# Minibinder design review: a loop-rich site on a PEGA domain protein

This site on a PEGA domain-containing protein from Rhodobacterales asks a binder to grip a surface made mostly of loops. Serines and charged groups lie among tyrosines, prolines and leucines, so covering the nonpolar patches also means replacing hydrogen bonds that their neighbours make with water.

Target sequence: MKASVLPPWDGKTVPSGQQCKLHGGNGATPPIKVTGLPAGTRWIVIEFNDKSYSPLSTNGGHGKIGFPASGTTATLPSVPGMTAKLPGGAVVVAKARSSGRYASPGYLPPCSGGKGNRYSADVKALDANSKVLEKVTISIGRY

The starting design, a helical minibinder of 64 residues: QTLREKLREALRRLVGSDADEEVFERTLRELEAIFERHAIEDAERYFNDPDALQALLDEFSDGH

Here is the predicted structure of the unmutated complex.
Amino acid sequence: MKASVLPPWDGKTVPSGQQCKLHGGNGATPPIKVTGLPAGTRWIVIEFNDKSYSPLSTNGGHGKIGFPASGTTATLPSVPGMTAKLPGGAVVVAKARSSGRYASPGYLPPCSGGKGNRYSADVKALDANSKVLEKVTISIGRY
Amino acid sequence: QTLREKLREALRRLVGSDADEEVFERTLRELEAIFERHAIEDAERYFNDPDALQALLDEFSDGH
């Protein structure tokens, strides 16, 4: 299984405007292409992390977003941050673990203030019973 | 047991063992500085309540 962010995301720099509202943005998740999905995949769960801030660096500290999936490929759309109301069949599997002014009922966009934190996505293929079949980790960029 | 040792244990319970160790140690130093700079009272609360520790870090950290 392979995954990559799609333009304007390049995996190196978080695009301008995709940061959190505290820093003048209105961020949404990167669109992600996934290929080589294992047989039996019924969901793709993306776990977003700030690898540069330990409390939010694992297990979807910036939120977990689920997408229904089947077949061998998927193109996961961008979904808005700071809301649990997502378009299409996308769902908030877990809200960001951040609190206070950083709290989000879903995805928390990059919110470092531009100090160059590394943001990542753990891309997990799940079967109908929510068993993790395969995982890959990608960079979504620095901010 | 020192303040640093207590904070290390509390931070480990909050973040688990999968976090990057260099980032963990940097976060621990930041947490110690928060305790010193803001004269945190009732430290026992933060040692025993991961949600309170998370909220303290989120309030005083340099963004995430």
């Amino acid at each position: 299984m392979k995954a990559s962010v799609l333009p304007p995301w390049d995996g190196k720099t978080v695009p301008s405007g995709q940061q959190c509202k505290l820093h003048g943005g209105n961020g949404a998740t990167p669109p992600i292409k996934v290929t080589g999905l294992p047989a039996g995949t019924r969901w793709i769960v993306i776990e977003f992390n700030d690898k540069s801030y330990s409390p939010l660096s694992t297990n979807g500290g910036h939120g977990k977003i689920g997408f229904p999936a089947s077949g061998t490929t998927a193109t996961l759309p961008s979904v808005p941050g700071m809301t649990a109301k997502l378009p299409g069949g996308a769902v908030v599997v877990a809200k960001a673990r951040s609190s206070g002014r950083y709290a989000s009922p879903g995805y928390l966009p990059p919110c470092s203030g531009g100090k160059g934190n590394r943001y990542s996505a753990d891309v997990k293929a799940l079967d109908a019973n929510s068993k993790v079949l395969e995982k890959v980790t990608i960079s979504i960029g620095r901010y | 047991q020192t303040l640093r040792e207590k904070l290390r244990e509390a931070l480990r319970r909050l973040v688990g063992s999968d976090a990057d160790e260099e980032v963990f140690e940097r976060t621990l130093r930041e947490l110690e500085a928060i305790f010193e700079r803001h004269a945190i009272e009732d430290a026992e609360r933060y040692f025993n309540d991961p949600d309170a520790l998370q909220a303290l870090l989120d309030e005083f950290s340099d963004g995430h």

All structures and changes in binding described here are computational predictions rather than experimental observations. Each variant is built on and compared with the current lead, initially the starting design.

## The binder's tail

The first variant puts glutamate in place of Arg26, tyrosine in place of Gly63 and phenylalanine in place of His64. Arg26 grazes target Ser52, and the Gly63 backbone hydrogen-bonds to target Lys115. His64 rests against target Tyr53, Leu56 and Tyr102, while its backbone bonds to target His62, Cys111 and Tyr119. The result is expected to be a much weaker binder. It cannot be placed reliably on the target, and no single mutation can be blamed.

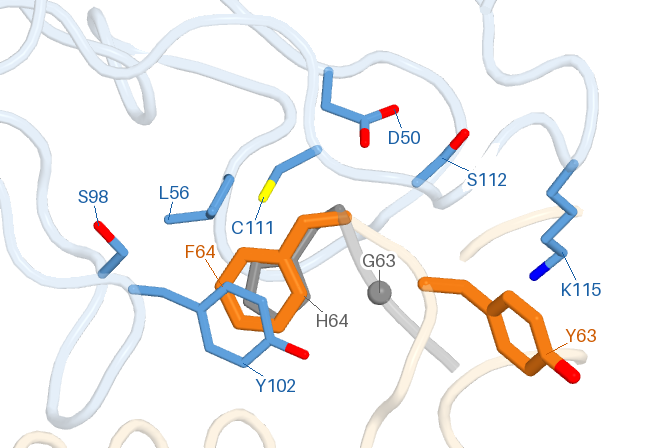
Phenylalanine in place of His64 and tyrosine in place of Gly63, with old side chains gray, new ones orange and target residues, including Leu56, Tyr102 and Lys115, blue. In every panel, a dashed line is a polar contact in that particular model; the discussion ignores those that don't recur across predictions.

Tyrosine in place of His64 alone changes the ring lying against target Tyr53, Leu56 and Tyr102. This variant is expected to be a weaker binder. Tyrosine keeps the backbone bonds and also reaches target Ser98 and Leu108, so lost contacts are not the explanation. The larger ring may fit less comfortably.

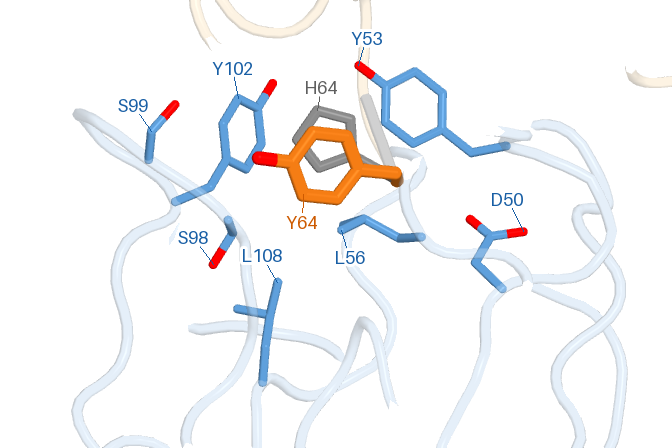
Tyrosine in place of His64, near target Tyr53, Leu56, Ser98, Tyr102 and Leu108.

## The helical face and an outlying loop

Serine in place of Glu41 alters a loop residue with no lasting target contact. The variant is expected to be about as strong a binder as the current lead and is not kept. Ser41 also makes no lasting contact, which probably explains the indifference despite some shifts elsewhere.

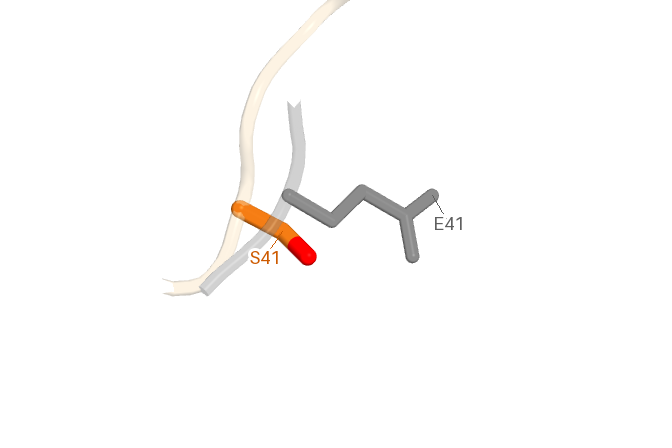
Serine in place of Glu41, with no target residue close enough to show.

In the first helix, glycine in place of Val15 removes a side chain that sits against target Ser54 and Pro55. A weaker binder is expected. Gly15 makes a backbone hydrogen bond to target Thr58, but this apparently cannot replace the nonpolar packing.

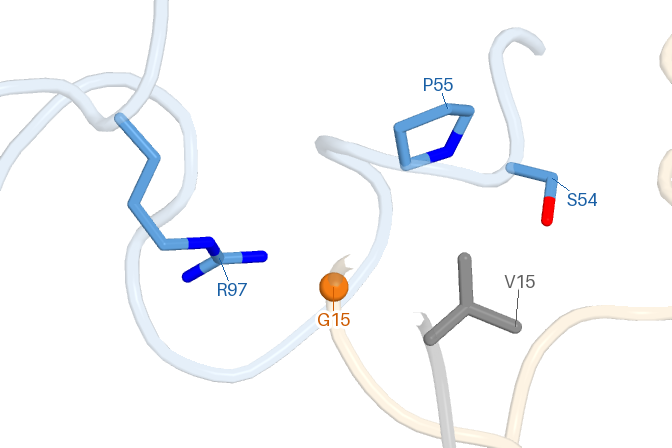
Glycine in place of Val15, near target Ser54, Pro55 and Arg97.

The next variant has glycine in place of Phe24, a second-helix residue that only brushes target Ser54. It is expected to be a weaker binder, and no dependable bound arrangement emerges. With so little target contact, the ring may serve mainly to support the binder's fold.

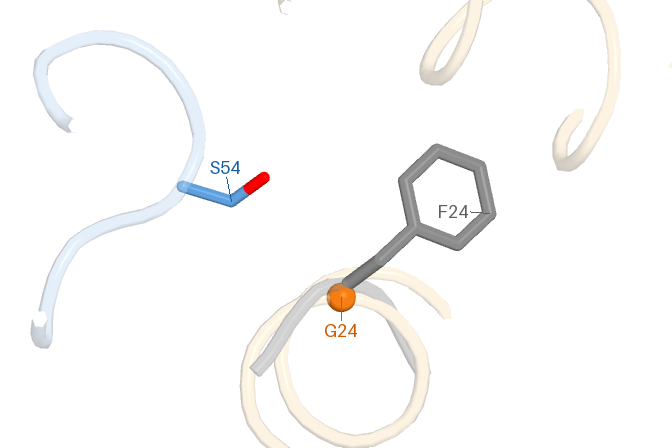
Glycine in place of Phe24, beside target Ser54.

Isoleucine in place of Leu57 and glutamine in place of Glu59, both in the fourth helix, accompany tyrosine in place of His64. Leu57 skims target Tyr53 and Pro55, Glu59 skims target Arg101, and His64 occupies its aromatic patch. The combination is expected to be a weaker binder. Ile57 settles more closely on the same partners, Gln59 has no stable contact, and Tyr64 behaves as before. The tyrosine, unfavorable alone, could account for the loss.

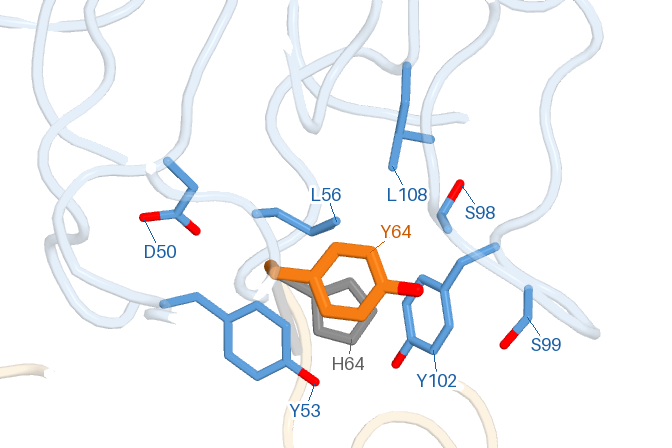
Tyrosine in place of His64 in the combined variant, near target Tyr53, Leu56 and Tyr102.

With methionine in place of Phe24, a flexible nonpolar chain replaces the ring bordering target Ser54. This is expected to be a weaker binder. Met24 is just as peripheral, but binder Val23 loses its packing against target Tyr53, as does binder Thr27 against target Pro55. The second helix may have shifted.

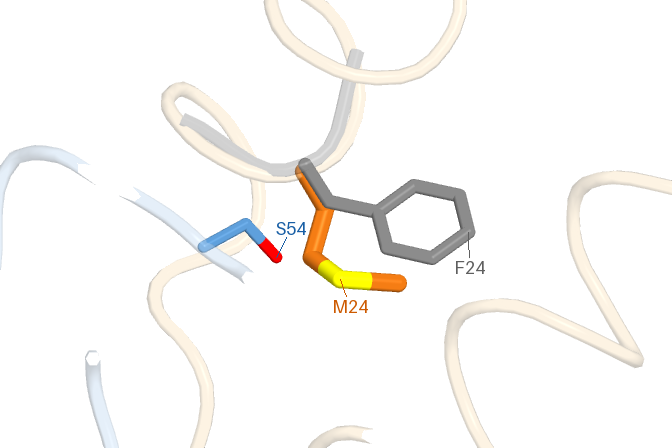
Methionine in place of Phe24, beside target Ser54.

Aspartate in place of Gln54 changes a fourth-helix residue in light contact with target Tyr53, Pro55, Leu56, Arg97 and Ser99. The expectation is a much weaker binder, with no reliable model of the complex. A short, charged side chain may be costly beside these partly nonpolar loops, and aspartate also tends to destabilize helices.

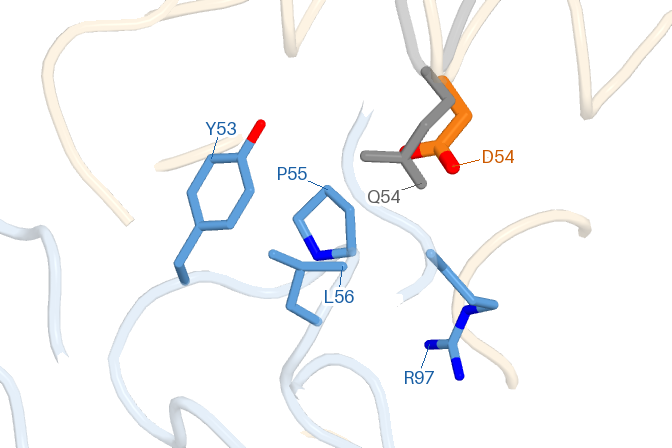
Aspartate in place of binder Gln54, near target Tyr53, Pro55, Leu56 and Arg97.

## The connecting loop, second helix and tail

The loop after the first helix receives glutamate in place of Asp18, valine in place of Ala19 and glutamate in place of Asp20. Asp18 grazes target Thr58, Ala19 lightly meets target Ser54, Ser57 and Thr58, and Asp20 has no persistent partner. This variant is expected to be a stronger binder and becomes the current lead, carrying all three mutations forward. Glu18 stays marginal, Val19 lies against target Ser54, and Glu20 forms a salt bridge with target Arg118. Longer reach at binder positions 19 and 20 plausibly helps, though this variant does not separate their effects.

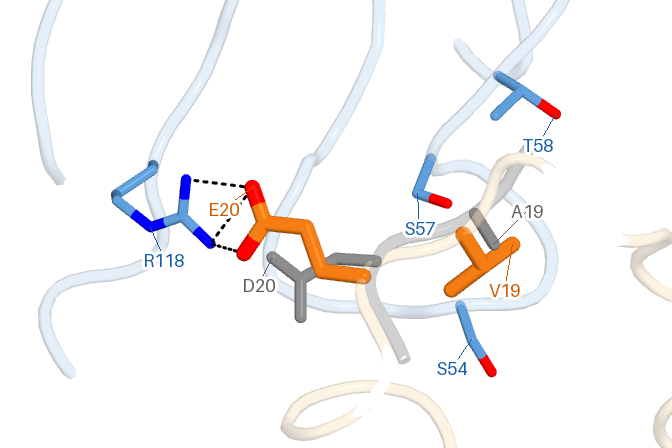
Valine in place of Ala19 and glutamate in place of Asp20, near target Ser54, Ser57, Thr58 and Arg118.

Leucine in place of Gly63 adds a side chain where the tail passes close to target Tyr53, Tyr102, Cys111, Ser112 and Lys115. It is expected to give a much weaker binder. Leu63 contacts target Tyr53 and Lys115, while binder Asp58 loses a hydrogen bond to that tyrosine. The tail may need glycine's small size or backbone freedom.

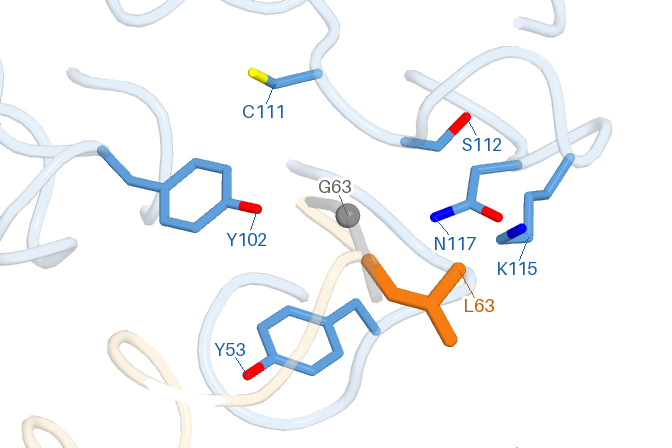
Leucine in place of Gly63, near target Tyr53, Tyr102 and Lys115.

Serine in place of Phe24 puts a small polar group where the ring brushes target Ser54. A much weaker binder is expected, and its position on the target is uncertain. This again suggests a structural role for phenylalanine.

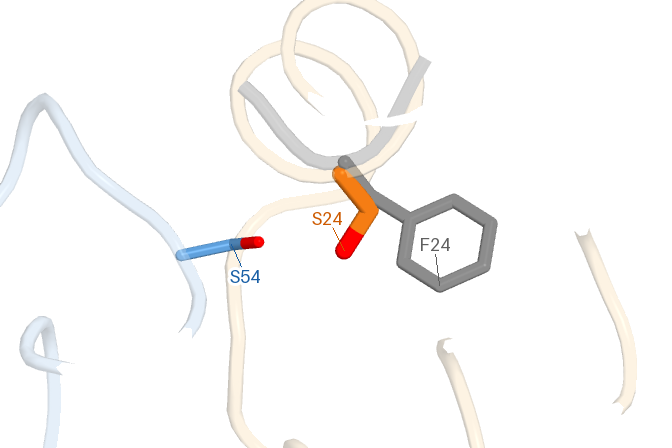
Serine in place of Phe24, beside target Ser54.

Alanine in place of Val23 trims a second-helix side chain that meets target Ser52, Tyr53 and Ser54. The design is expected to be a stronger binder and takes over as the current lead. Ala23 keeps both serine contacts, binder Thr27 regains its packing against target Pro55, and binder Arg26 trades a hydrogen bond to target Ser52 for one to Asn117. The smaller residue may let the helix seat better, even though Arg26 now approaches the like charge of target Lys115.

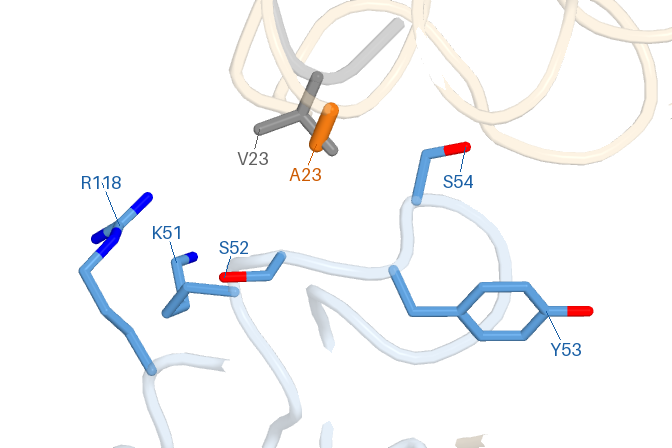
Alanine in place of Val23, near target Ser52, Tyr53 and Ser54.

Valine in place of Leu11 comes with tyrosine in place of Thr27 and aspartate in place of Glu30. Leu11, in the first helix, grazes target Ser54. In the second, Thr27 hydrogen-bonds to that serine and rests on target Pro55, while Glu30 pairs with target Lys115. Together these mutations are expected to make a much weaker binder. No trustworthy complex is predicted, so crowding by tyrosine and a broken salt bridge remain only possibilities.

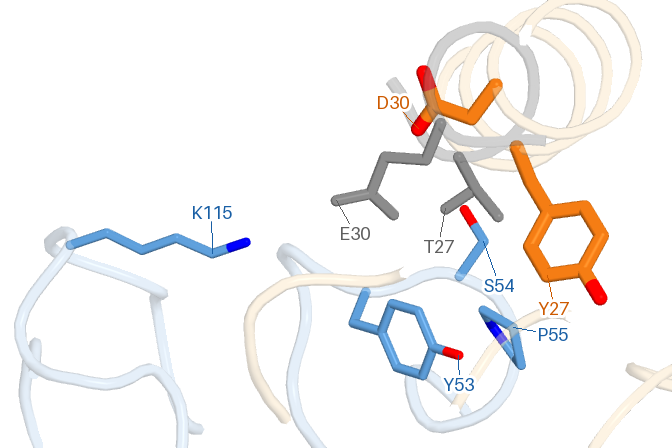
Tyrosine in place of Thr27 and aspartate in place of Glu30, near target Ser54, Pro55 and Lys115.

Another variant has aspartate in place of both Glu20 and Gly63, and methionine in place of His64. In the current lead, Glu20 pairs with target Arg118, the Gly63 backbone bonds to target Tyr102, and His64 lies against target Tyr53, Leu56 and Tyr102. This is expected to be a much weaker binder. Met64 preserves most of histidine's contacts, but the salt bridge disappears, and Asp63, although bonded to target Asn117, sits near the negative charge of target Asp50. Either electrostatic change could contribute.

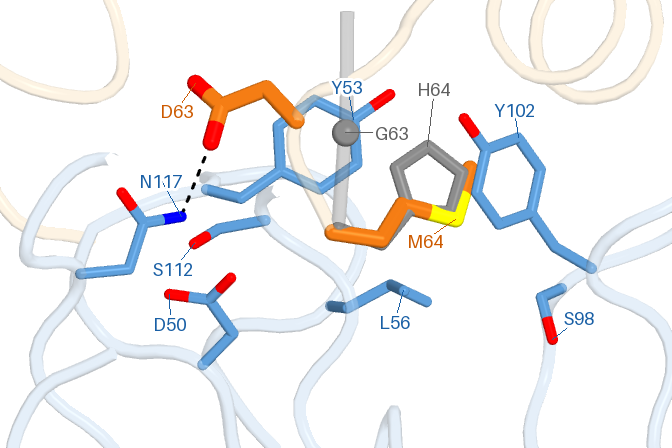
Methionine in place of His64 and aspartate in place of Gly63, near target Asp50, Tyr53, Tyr102 and Asn117.

## Around target Ser54, Pro55 and Arg118

Phenylalanine in place of Val15 is combined with leucine in place of Arg26 and alanine in place of Leu57. Val15 covers target Ser54 and Pro55, Arg26 bonds to target Asn117 near Lys115, and Leu57 skims target Tyr53 and Pro55. A much weaker binder is expected. Phe15 keeps only the proline contact, Leu26 loses the hydrogen bond, and Ala57 meets target Tyr53. Packing by binder Ala23 and Thr27 also changes, suggesting a displaced helical face without singling out a cause.

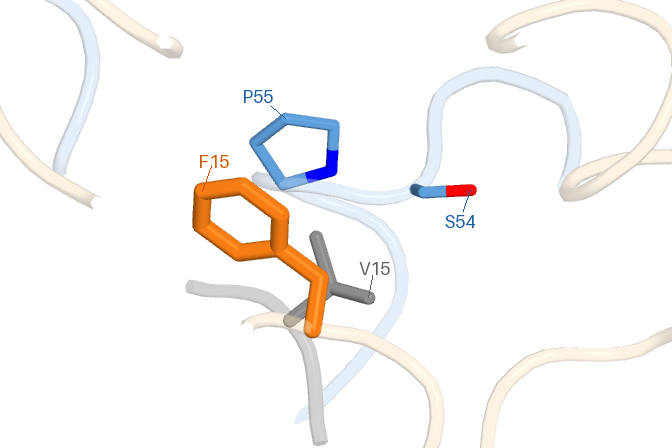
Phenylalanine in place of Val15, beside target Ser54 and Pro55.

Histidine in place of Val15 brings a polar ring to the same contact with target Ser54 and Pro55. The variant is expected to be a much weaker binder. His15 retains both partners and adds a hydrogen bond to the serine, so its contacts do not explain the result. Taken with the glycine variant, it suggests that valine's size and nonpolar shape matter.

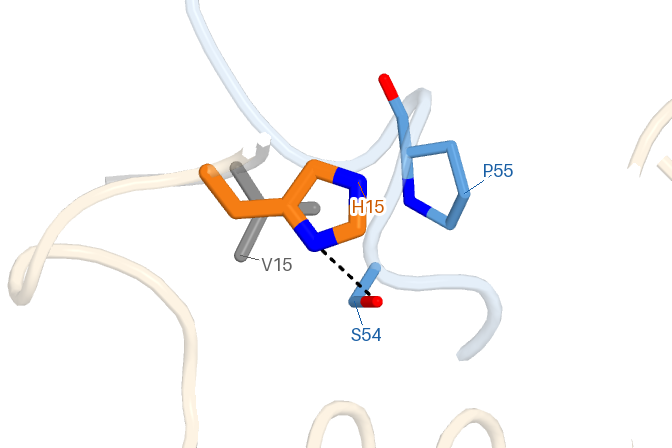
Histidine in place of Val15, beside target Ser54 and Pro55.

Aspartate in place of Glu20, now alone, shortens the side chain paired with target Arg118. This is expected to be a much weaker binder. Asp20 merely grazes target Lys51, and binder Arg26 loses its bond to target Asn117. Since charge is unchanged, reach is the likely issue. This mutation could by itself explain the loss in the earlier combination containing it.

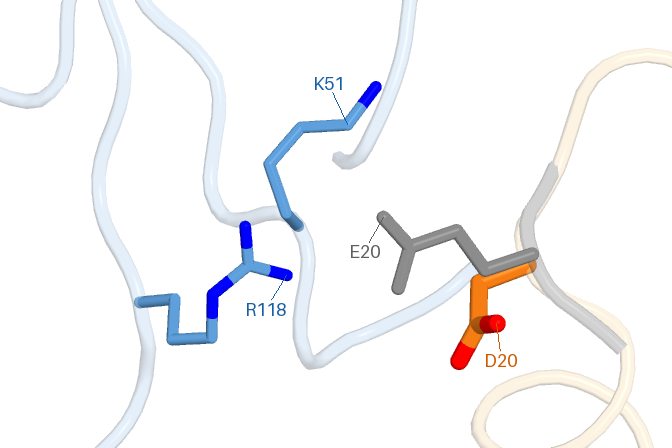
Aspartate in place of Glu20, near target Lys51 and Arg118.

Tryptophan in place of Phe24 enlarges the ring bordering target Ser54. The design is expected to be a much weaker binder. Trp24 remains peripheral, and the contacts offer little explanation. With smaller replacements also unfavorable, the binder's fold may need phenylalanine's particular shape.

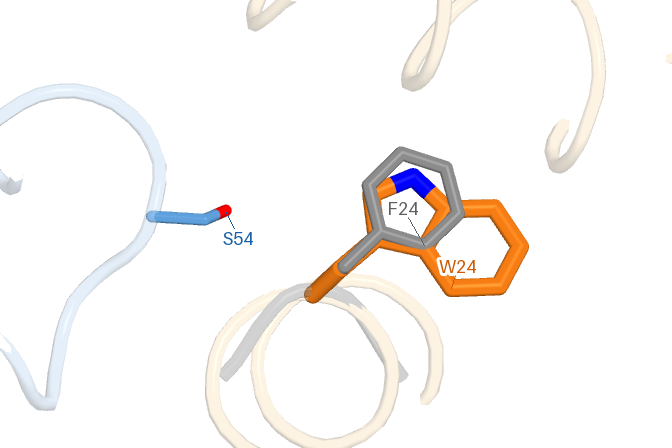
Tryptophan in place of Phe24, beside target Ser54.

## The base of the tail

Glycine in place of Ser61 removes the side chain from a residue whose backbone hydrogen-bonds to target Arg101. This variant is expected to be a stronger binder and becomes the current lead. The bond persists, the backbone of binder Asp58 also engages that arginine, and binder Leu14 rests against target Pro55. Added flexibility may let the tail and helices settle together.

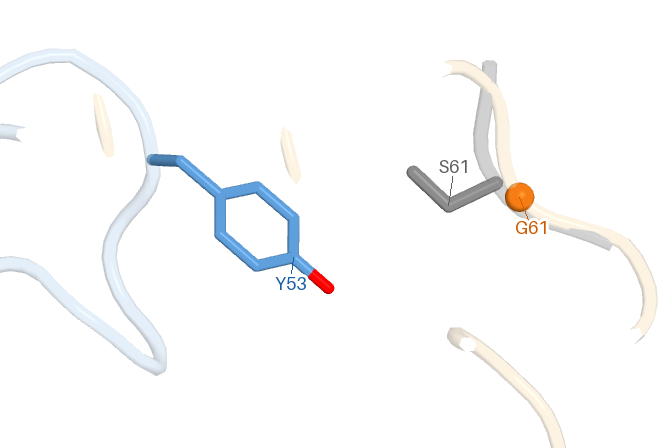
Glycine in place of Ser61, near target Tyr53.

## The whole interface

The best design overall carries Glu18, Val19, Glu20, Ala23 and Gly61, and is expected to be a much stronger binder than the starting design. Its interface is predicted with confidence.

Final sequence: QTLREKLREALRRLVGSEVEEEAFERTLRELEAIFERHAIEDAERYFNDPDALQALLDEFGDGH

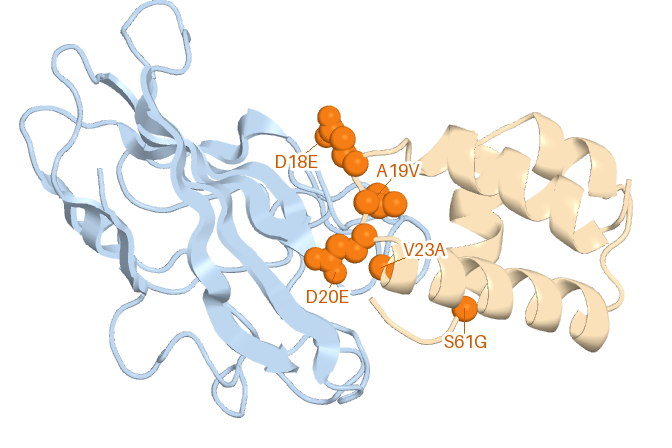
The final complex, with the target pale blue, the binder pale orange and side chains that differ from the start shown as orange spheres.

The predictions favor compact side chains against the target loop from Ser52 to Pro55: binder Val15, Val19, Ala23 and the hydrogen-bonding Thr27, flanked by Leu14. Binder position 20 does best with glutamate, long enough to reach target Arg118. Phe24 and Gln54 are worth preserving in the binder despite their slight target contact.

Further along the binder, Asp58 holds target Ser99 and Arg101, and the tail attaches largely through its backbone. The predictions favor glycine at positions 61 and 63, followed by His64 against target Tyr53, Leu56 and Tyr102. They argue against glycine or a ring at binder position 15, aspartate at 20 or 54, bulk at 63 and tyrosine at 64, even where the replacement makes new contacts.